# Fitting a two-helix minibinder to MsrA

The starting design is a 66-residue minibinder set against peptide methionine sulfoxide reductase MsrA from Eubacteriales. All structures and outcomes here are computed predictions, untested by experiment.

Target sequence: MKTIYLAGGCFWGLQKFFDQFEGIISTESGYANGPTENPSYDEVCLSSGHAEAVRIVYDENQISLRQILRFFFMVIDPFSVNRQGNDMGIQYRTGIYYSEEDQLRDIMAVYRFEEEKQGQKLAVEVKPYENFYPAEEYHQKYLDKYPMGYCHIPRGMMMLPEEYKAETKEELISRIGELAYEVTQNGATE

Starting binder: MSERQREQLEELINQYEQIQRQFRLFKKHAEKGADPEDLRFELIKITMQLKNLRIDVKELLKELKQ

Here is the predicted structure of the unmutated complex.
Amino acid sequence: MKTIYLAGGCFWGLQKFFDQFEGIISTESGYANGPTENPSYDEVCLSSGHAEAVRIVYDENQISLRQILRFFFMVIDPFSVNRQGNDMGIQYRTGIYYSEEDQLRDIMAVYRFEEEKQGQKLAVEVKPYENFYPAEEYHQKYLDKYPMGYCHIPRGMMMLPEEYKAETKEELISRIGELAYEVTQNGATE
Amino acid sequence: MSERQREQLEELINQYEQIQRQFRLFKKHAEKGADPEDLRFELIKITMQLKNLRIDVKELLKELKQ
Repeated sequence: MKTIYLAGGCFWGLQKFFDQFEGIISTESGYANGPTENPSYDEVCLSSGHAEAVRIVYDENQISLRQILRFFFMVIDPFSVNRQGNDMGIQYRTGIYYSEEDQLRDIMAVYRFEEEKQGQKLAVEVKPYENFYPAEEYHQKYLDKYPMGYCHIPRGMMMLPEEYKAETKEELISRIGELAYEVTQNGATE
Repeated sequence: MSERQREQLEELINQYEQIQRQFRLFKKHAEKGADPEDLRFELIKITMQLKNLRIDVKELLKELKQ
């Protein structure tokens, strides 16, 4: 099991989106990488400095981190600074917060591909996870409890297409080779 | 058309233009021999964008009936 923290705007929609994936074992909405401890929702909205984020526990034998990140980039605006849709504020900044250094290889492979594809630098921060505080129970699985609730992700982008097929970490390595997998991060820095 | 409906139409136009750009990027990457899995994911994204455009067009259609 591995853990990754994704900040992509309002965590209600982001949590709902990732809950549908086979191989994602659990998700939790919360506040990440801020300067204070145990912030409340109200404190975060008053610019405590935390990002709204979803903690994702995944099984890399069922879904690779690269697959998770490809879908993350599909449902966020990677150029927006401190904003997603109509949600404005530092808490709505975008970020990928890794818990293990070996995740950085996969993060940068996807990140650099997105930058090359778009021809523009992304505003998504890539940092180690520093802290994460679970949001109040009211916020957990919010769109399961209130399906008509606010979501910044468009409805057509919320559902996986029938053509989707998960790729495990083992399948990725078999497809591209162990050496190519290990050197992908060095290419991303240039 | 109401102001809200005009904003909906502008958003539809923006979505359509983004889909066109994604197809052009796909073509460019395919010509350069990009990884087939990356190409597949580019088409997956376009599929999701087309689905969303259809939903939003249907919403504007319903509003014009009123």

The binder's second helix makes most of the contacts. Its F41, I44 and M48 cover a hydrophobic patch around target F71, M74 and P161, while its D38 and E59 form salt bridges with target R70 and R155. On the first helix, L25 and H29 rest against target K117.

Each trial edits the incumbent, the best binder so far, and is compared with it.

## The hydrophobic patch and its charged borders

How does L25->I with F41->L compare with the incumbent? It falls far short in predicted affinity. L25 touches target K117 and F41 spreads across target Q67, R70, F71 and M74, but the variant cannot be placed reliably. Losing the broad aromatic ring may be responsible, though the two edits are not separated.

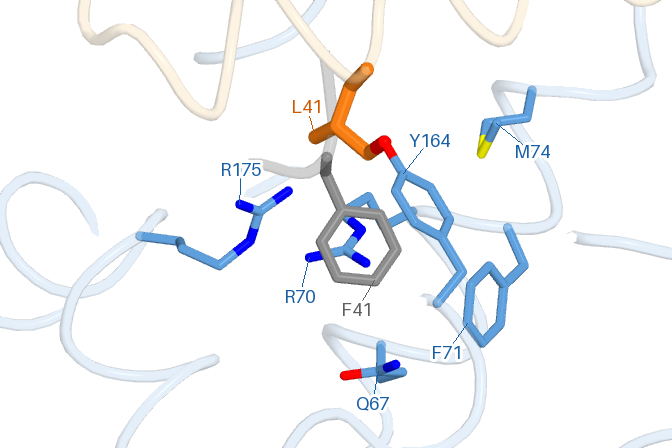
F41->L near target Q67, R70, F71 and M74, with the old side chain gray, the new one orange and target residues blue. Each close-up shows one of several predicted models, with close polar atoms joined by dashes; some don't hold up in repeat predictions, and the text doesn't count them.

What is the effect of E59->F on binding? Roughly neutral in the prediction, so the incumbent stays. Phenylalanine gives up the salt bridge to target R155 and finds no lasting partner, suggesting that this bridge contributes little.

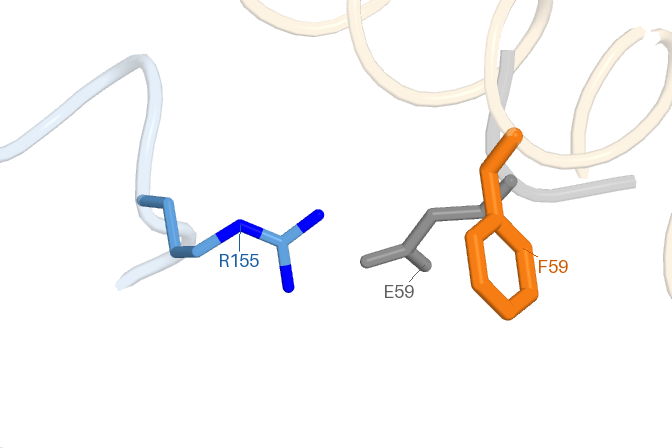
E59->F beside target R155.

Would E37->A, M48->T and E59->D make the binder hold more firmly? No, the modelled hold is far weaker. In the incumbent, E37 lies against target E167 and R175, M48 against M74, M157 and P161, and E59 pairs with R155. The variant has no dependable placement. Short, polar threonine seems a poor match for the greasy patch, but any of the edits could contribute.

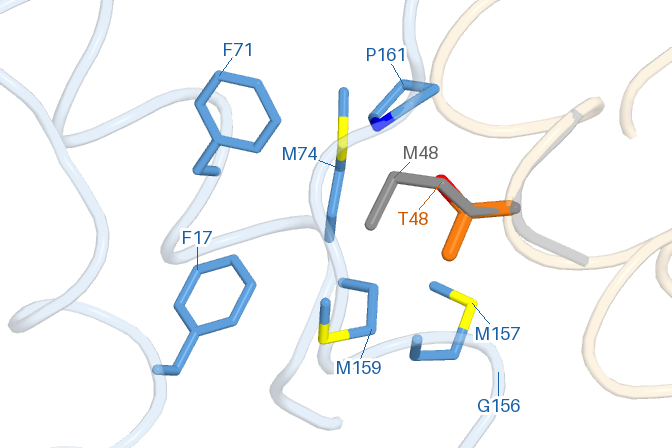
M48->T, overlaid on the earlier design's pose, near target M74, M157 and P161.

Does E37->D outperform the incumbent? No, predicted binding is on par, and the edit is dropped. The shorter acid forms salt bridges with target R70 and R175 but remains near the negative E167. These new pairings bring no evident benefit.

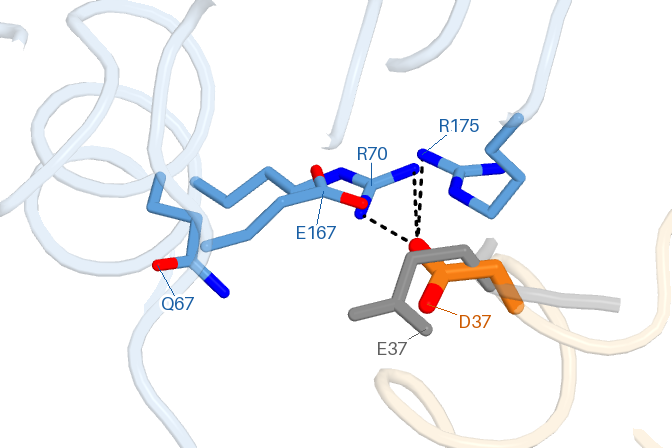
E37->D among target R70, E167 and R175.

Should we expect M48->I to boost binding? No, expect a decline. Methionine reaches target M74, M157 and P161, whereas the isoleucine variant's position is uncertain. Both side chains are hydrophobic, so shape probably matters: isoleucine branches near the backbone and lacks methionine's flexible reach.

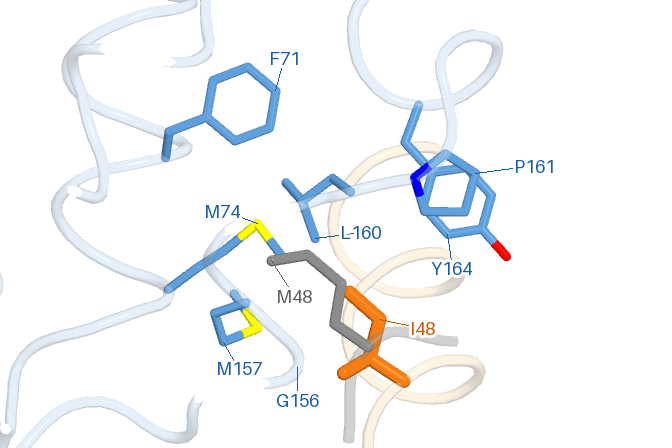
M48->I near target F71, M74, M157 and P161.

What does M48->V do to affinity? It sharply reduces the predicted affinity, leaving no convincing bound arrangement. Valine is branched like isoleucine and smaller still, so it plausibly fills even less of the space between target M74, M157 and P161. The starting design remains the incumbent.

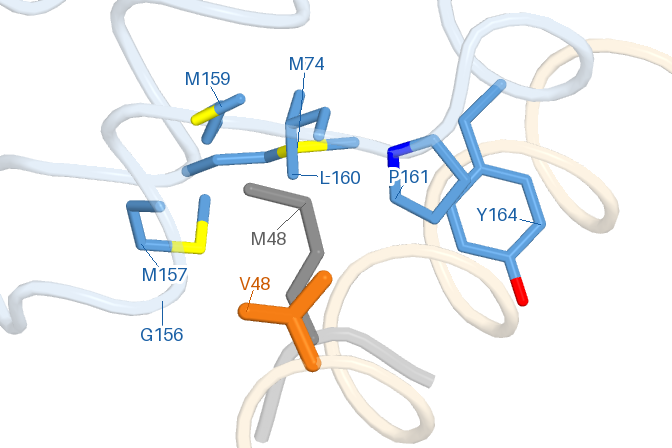
M48->V near target M74, M157 and P161.

## Around the target's G156 loop and K117

How does K51->R compare with the incumbent? It comes out ahead in predicted affinity and is carried forward. Lysine at this second-helix position only grazes target G156, while arginine lies against G156 and M159 and hydrogen-bonds to the backbone of both. Its broad, donor-rich tip probably suits the loop's exposed carbonyls.

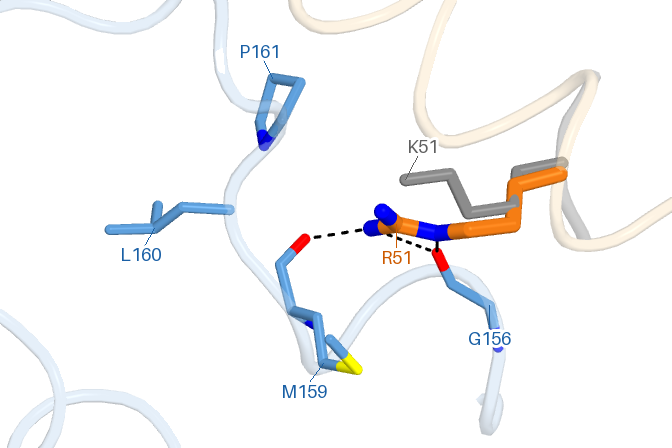
K51->R beside target G156, M159, L160 and P161.

What is the combined effect of L25->P, R40->M and I44->K? Strongly negative for predicted binding, with no trustworthy placement. Each edit has a possible cost. Proline can disrupt the helix facing target K117, methionine cannot replace R40's hydrogen bonds to the backbone of target E163 and K165, and lysine brings charge where I44 meets the hydrophobic patch.

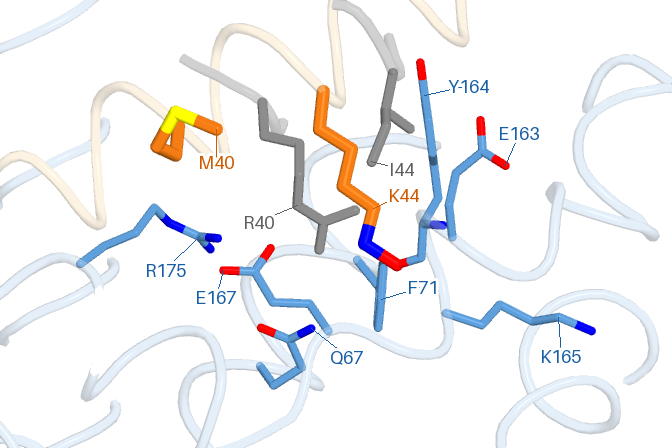
I44->K and R40->M near target F71, E163, Y164 and K165.

Would K45->H give a firmer hold? Yes, the modelled hold is firmer, and this becomes the incumbent. Both residues touch target M74, but lysine puts a positive charge beside target K117, whereas the mostly neutral histidine hydrogen-bonds to it. Relieving that repulsion apparently outweighs losing binder E37's hydrogen bond to target Q67 and I44's contact with M74.

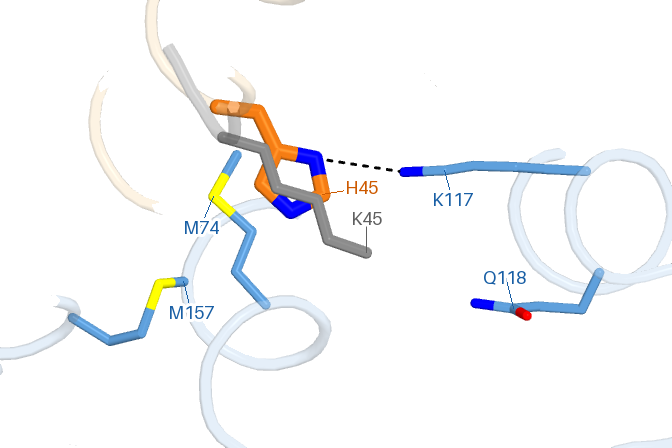
K45->H near target M74 and K117.

Does K65->N outperform the incumbent? No, the two are predicted to bind about equally, so K65 stays. This position near the binder's C-terminus makes no persistent target contact with either side chain.

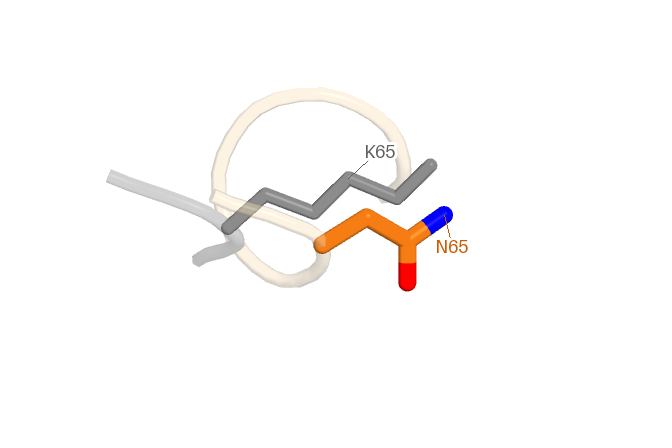
K65->N, with no target residue close enough to draw.

Should we expect a boost from M48->W with N52->H? No, expect a steep decline. M48 nestles among target F71, M74, M157 and P161, and N52 hydrogen-bonds to the backbone of target G156. The variant cannot be positioned with confidence. Rigid tryptophan may be too bulky for the patch, although histidine could also disturb the loop contact.

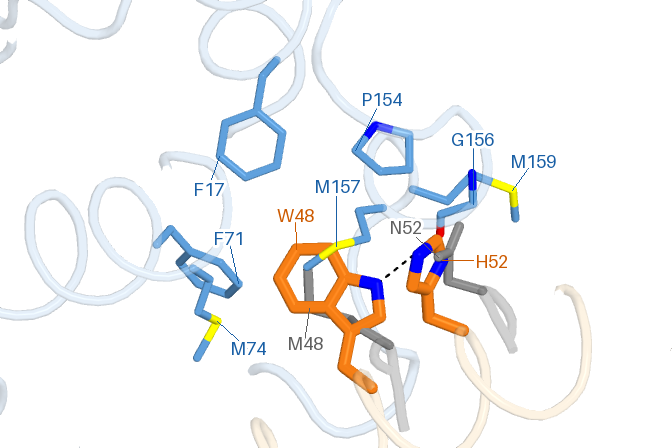
M48->W and N52->H near target F71, M74, G156 and M157.

## The target's Q67 side and the helices beyond Y164

What does F41->Y do to affinity? It leaves the predicted affinity about where it was and is not kept. Tyrosine preserves the ring's contacts with target R70, F71 and M74 and adds a hydrogen bond to Q67. That bond may only repay the cost of taking the hydroxyl out of water.

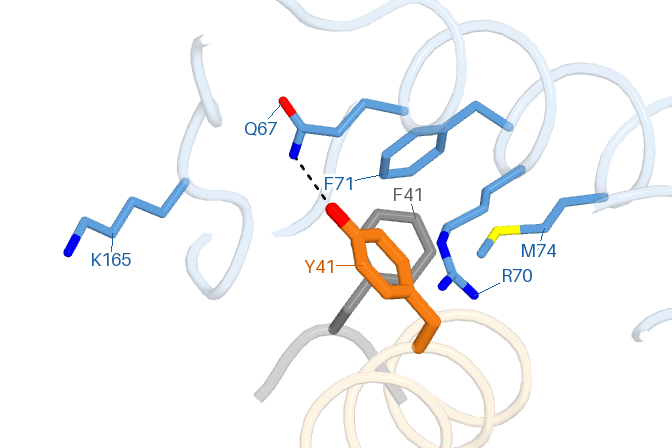
F41->Y among target Q67, R70, F71 and M74.

How does R40->Y with E59->D compare with the incumbent? It is predicted to bind better, and both edits are kept. Y40 retains a hydrogen bond to the backbone of target E163 and settles against K169, L172, I173 and I176. Nearby, binder P36 gains contact with target I173 and G177, while D35 loses its bridge to R175. D59 simply preserves the bridge to target R155, so the new hydrophobic packing is the likelier cause, though it is not tested alone.

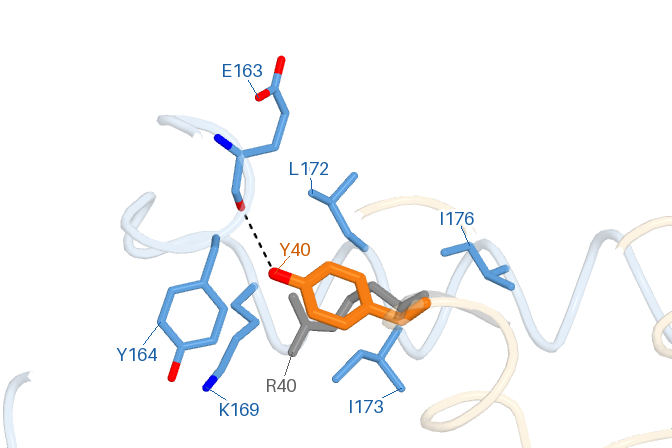
R40->Y, with the old binder overlaid on the new pose, near target E163, K169, I173 and I176.

What is the effect of Q22->N, L25->V and F41->Y together? Positive for predicted binding, so all three carry forward. On the first helix, N22 gives up glutamine's hydrogen bond to target K117, while V25 still touches that lysine. Binder R21 gains contact with target Q118, and H29 a hydrogen bond to E116. Y41 again bonds to target Q67. The shorter side chains may let the first helix settle differently, but this trial cannot assign credit.

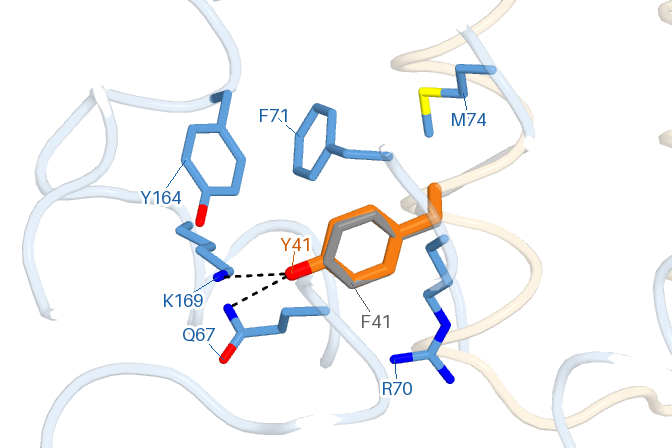
F41->Y near target Q67, R70, F71, M74 and Y164.

Would the reversal Y41->F tighten the hold? No, the modelled hold is about as firm as before, and Y41 stays. Phenylalanine covers the same target residues without the Q67 hydrogen bond. Either ring therefore seems adequate, which points to the first-helix pair as the source of the preceding gain.

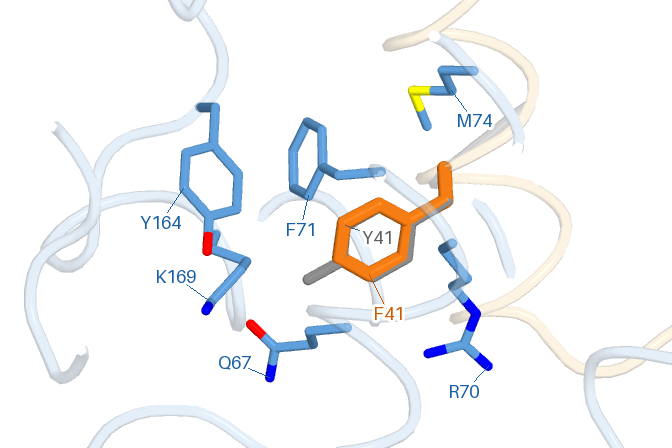
Y41->F near target Q67, R70, F71, M74 and Y164.

## Around the binder's turn and along its second helix

Does the combination E31->D, L39->I and Y40->R outperform the incumbent? No, it underperforms in predicted binding. D31 loses glutamate's contact with target V183, and I39 loses leucine's with I176. R40 touches target K165 and bonds to the E163 backbone, but gives up tyrosine's packing against Y164, K169, I173 and I176. Reduced hydrophobic contact is a plausible shared explanation.

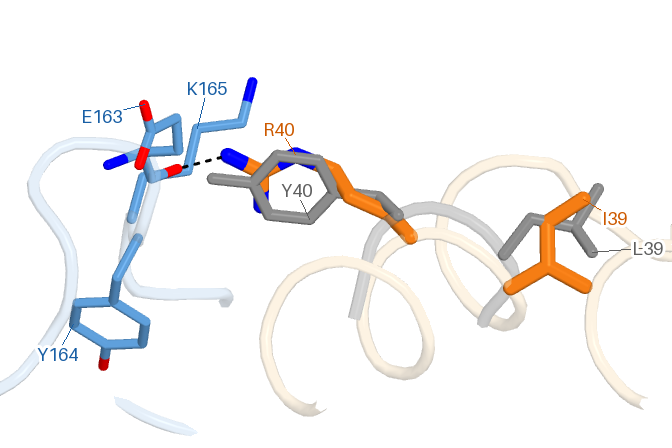
Y40->R and L39->I, with the old binder overlaid on the new pose, near target E163, Y164 and K165.

Should we expect E42->Y, I44->L and N52->Q to boost binding? No, expect a decline. Y42 adds target K117 to the existing F113 contact, and Q52 keeps the backbone bond to target G156 while reaching P154. L44, however, loses isoleucine's contacts with target M74 and Y164. Poorer central packing may outweigh the additions, though the edits are not separated.

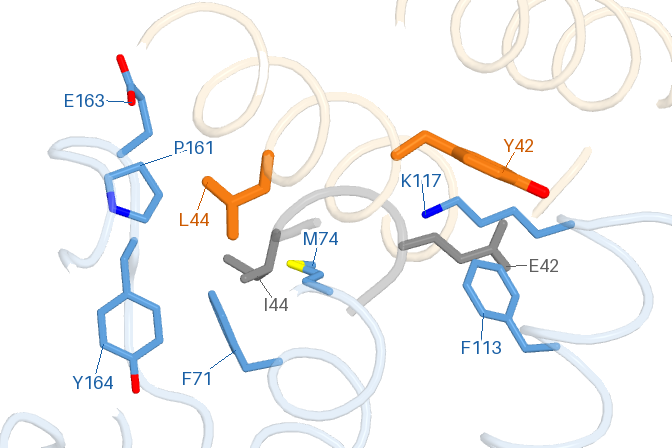
I44->L and E42->Y near target F71, M74, F113, K117 and Y164.

What does E31->V do to affinity? The predicted affinity hardly moves, and E31 stays. Valine loses the contact with target V183, and binder H29 loses its packing against target E116, suggesting that neither peripheral contact is essential.

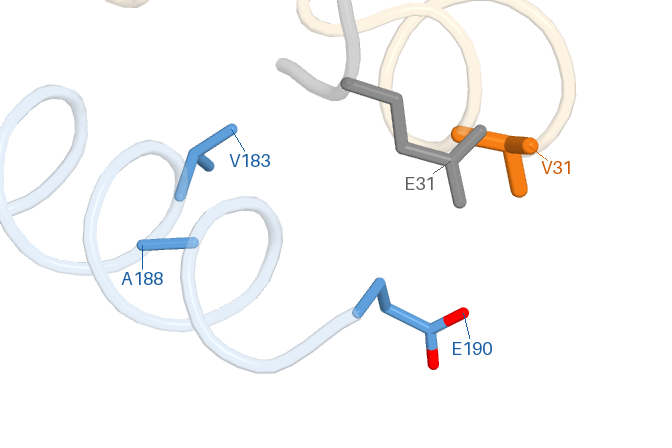
E31->V near target V183, A188 and E190.

## The whole interface

The best design carries Q22->N, L25->V, R40->Y, F41->Y, K45->H, K51->R and E59->D. It is predicted to bind far better than the start, with a confidently modelled interface.

Final binder: MSERQREQLEELINQYEQIQRNFRVFKKHAEKGADPEDLYYELIHITMQLRNLRIDVKDLLKELKQ

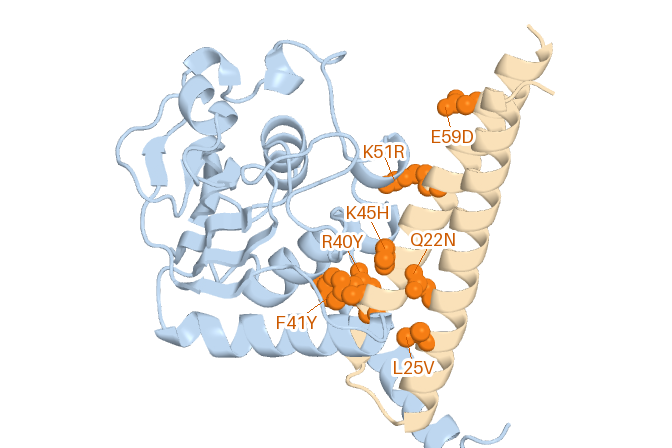
The final complex, with the target pale blue, the binder pale orange and side chains that differ from the start as orange spheres.

The predictions favor a second helix that closely fits the target's F71, M74 and P161 patch: phenylalanine or tyrosine at binder position 41, probably isoleucine at 44, and flexible methionine at 48. Around that core, single edits support histidine at 45, beside target K117, and arginine at 51, bonding to the G156 loop. Combined edits suggest tyrosine at 40 against target I173 and I176, and shorter side chains at 22 and 25. Binder positions 31, 37, 59 and 65 tolerate the single edits tried.

The clearest thing to avoid is a short, branched residue at 48. Less directly, the predictions also disfavor a bulky ring there, charge at 44, loss of the ring at 40 or 41, and proline within the first helix.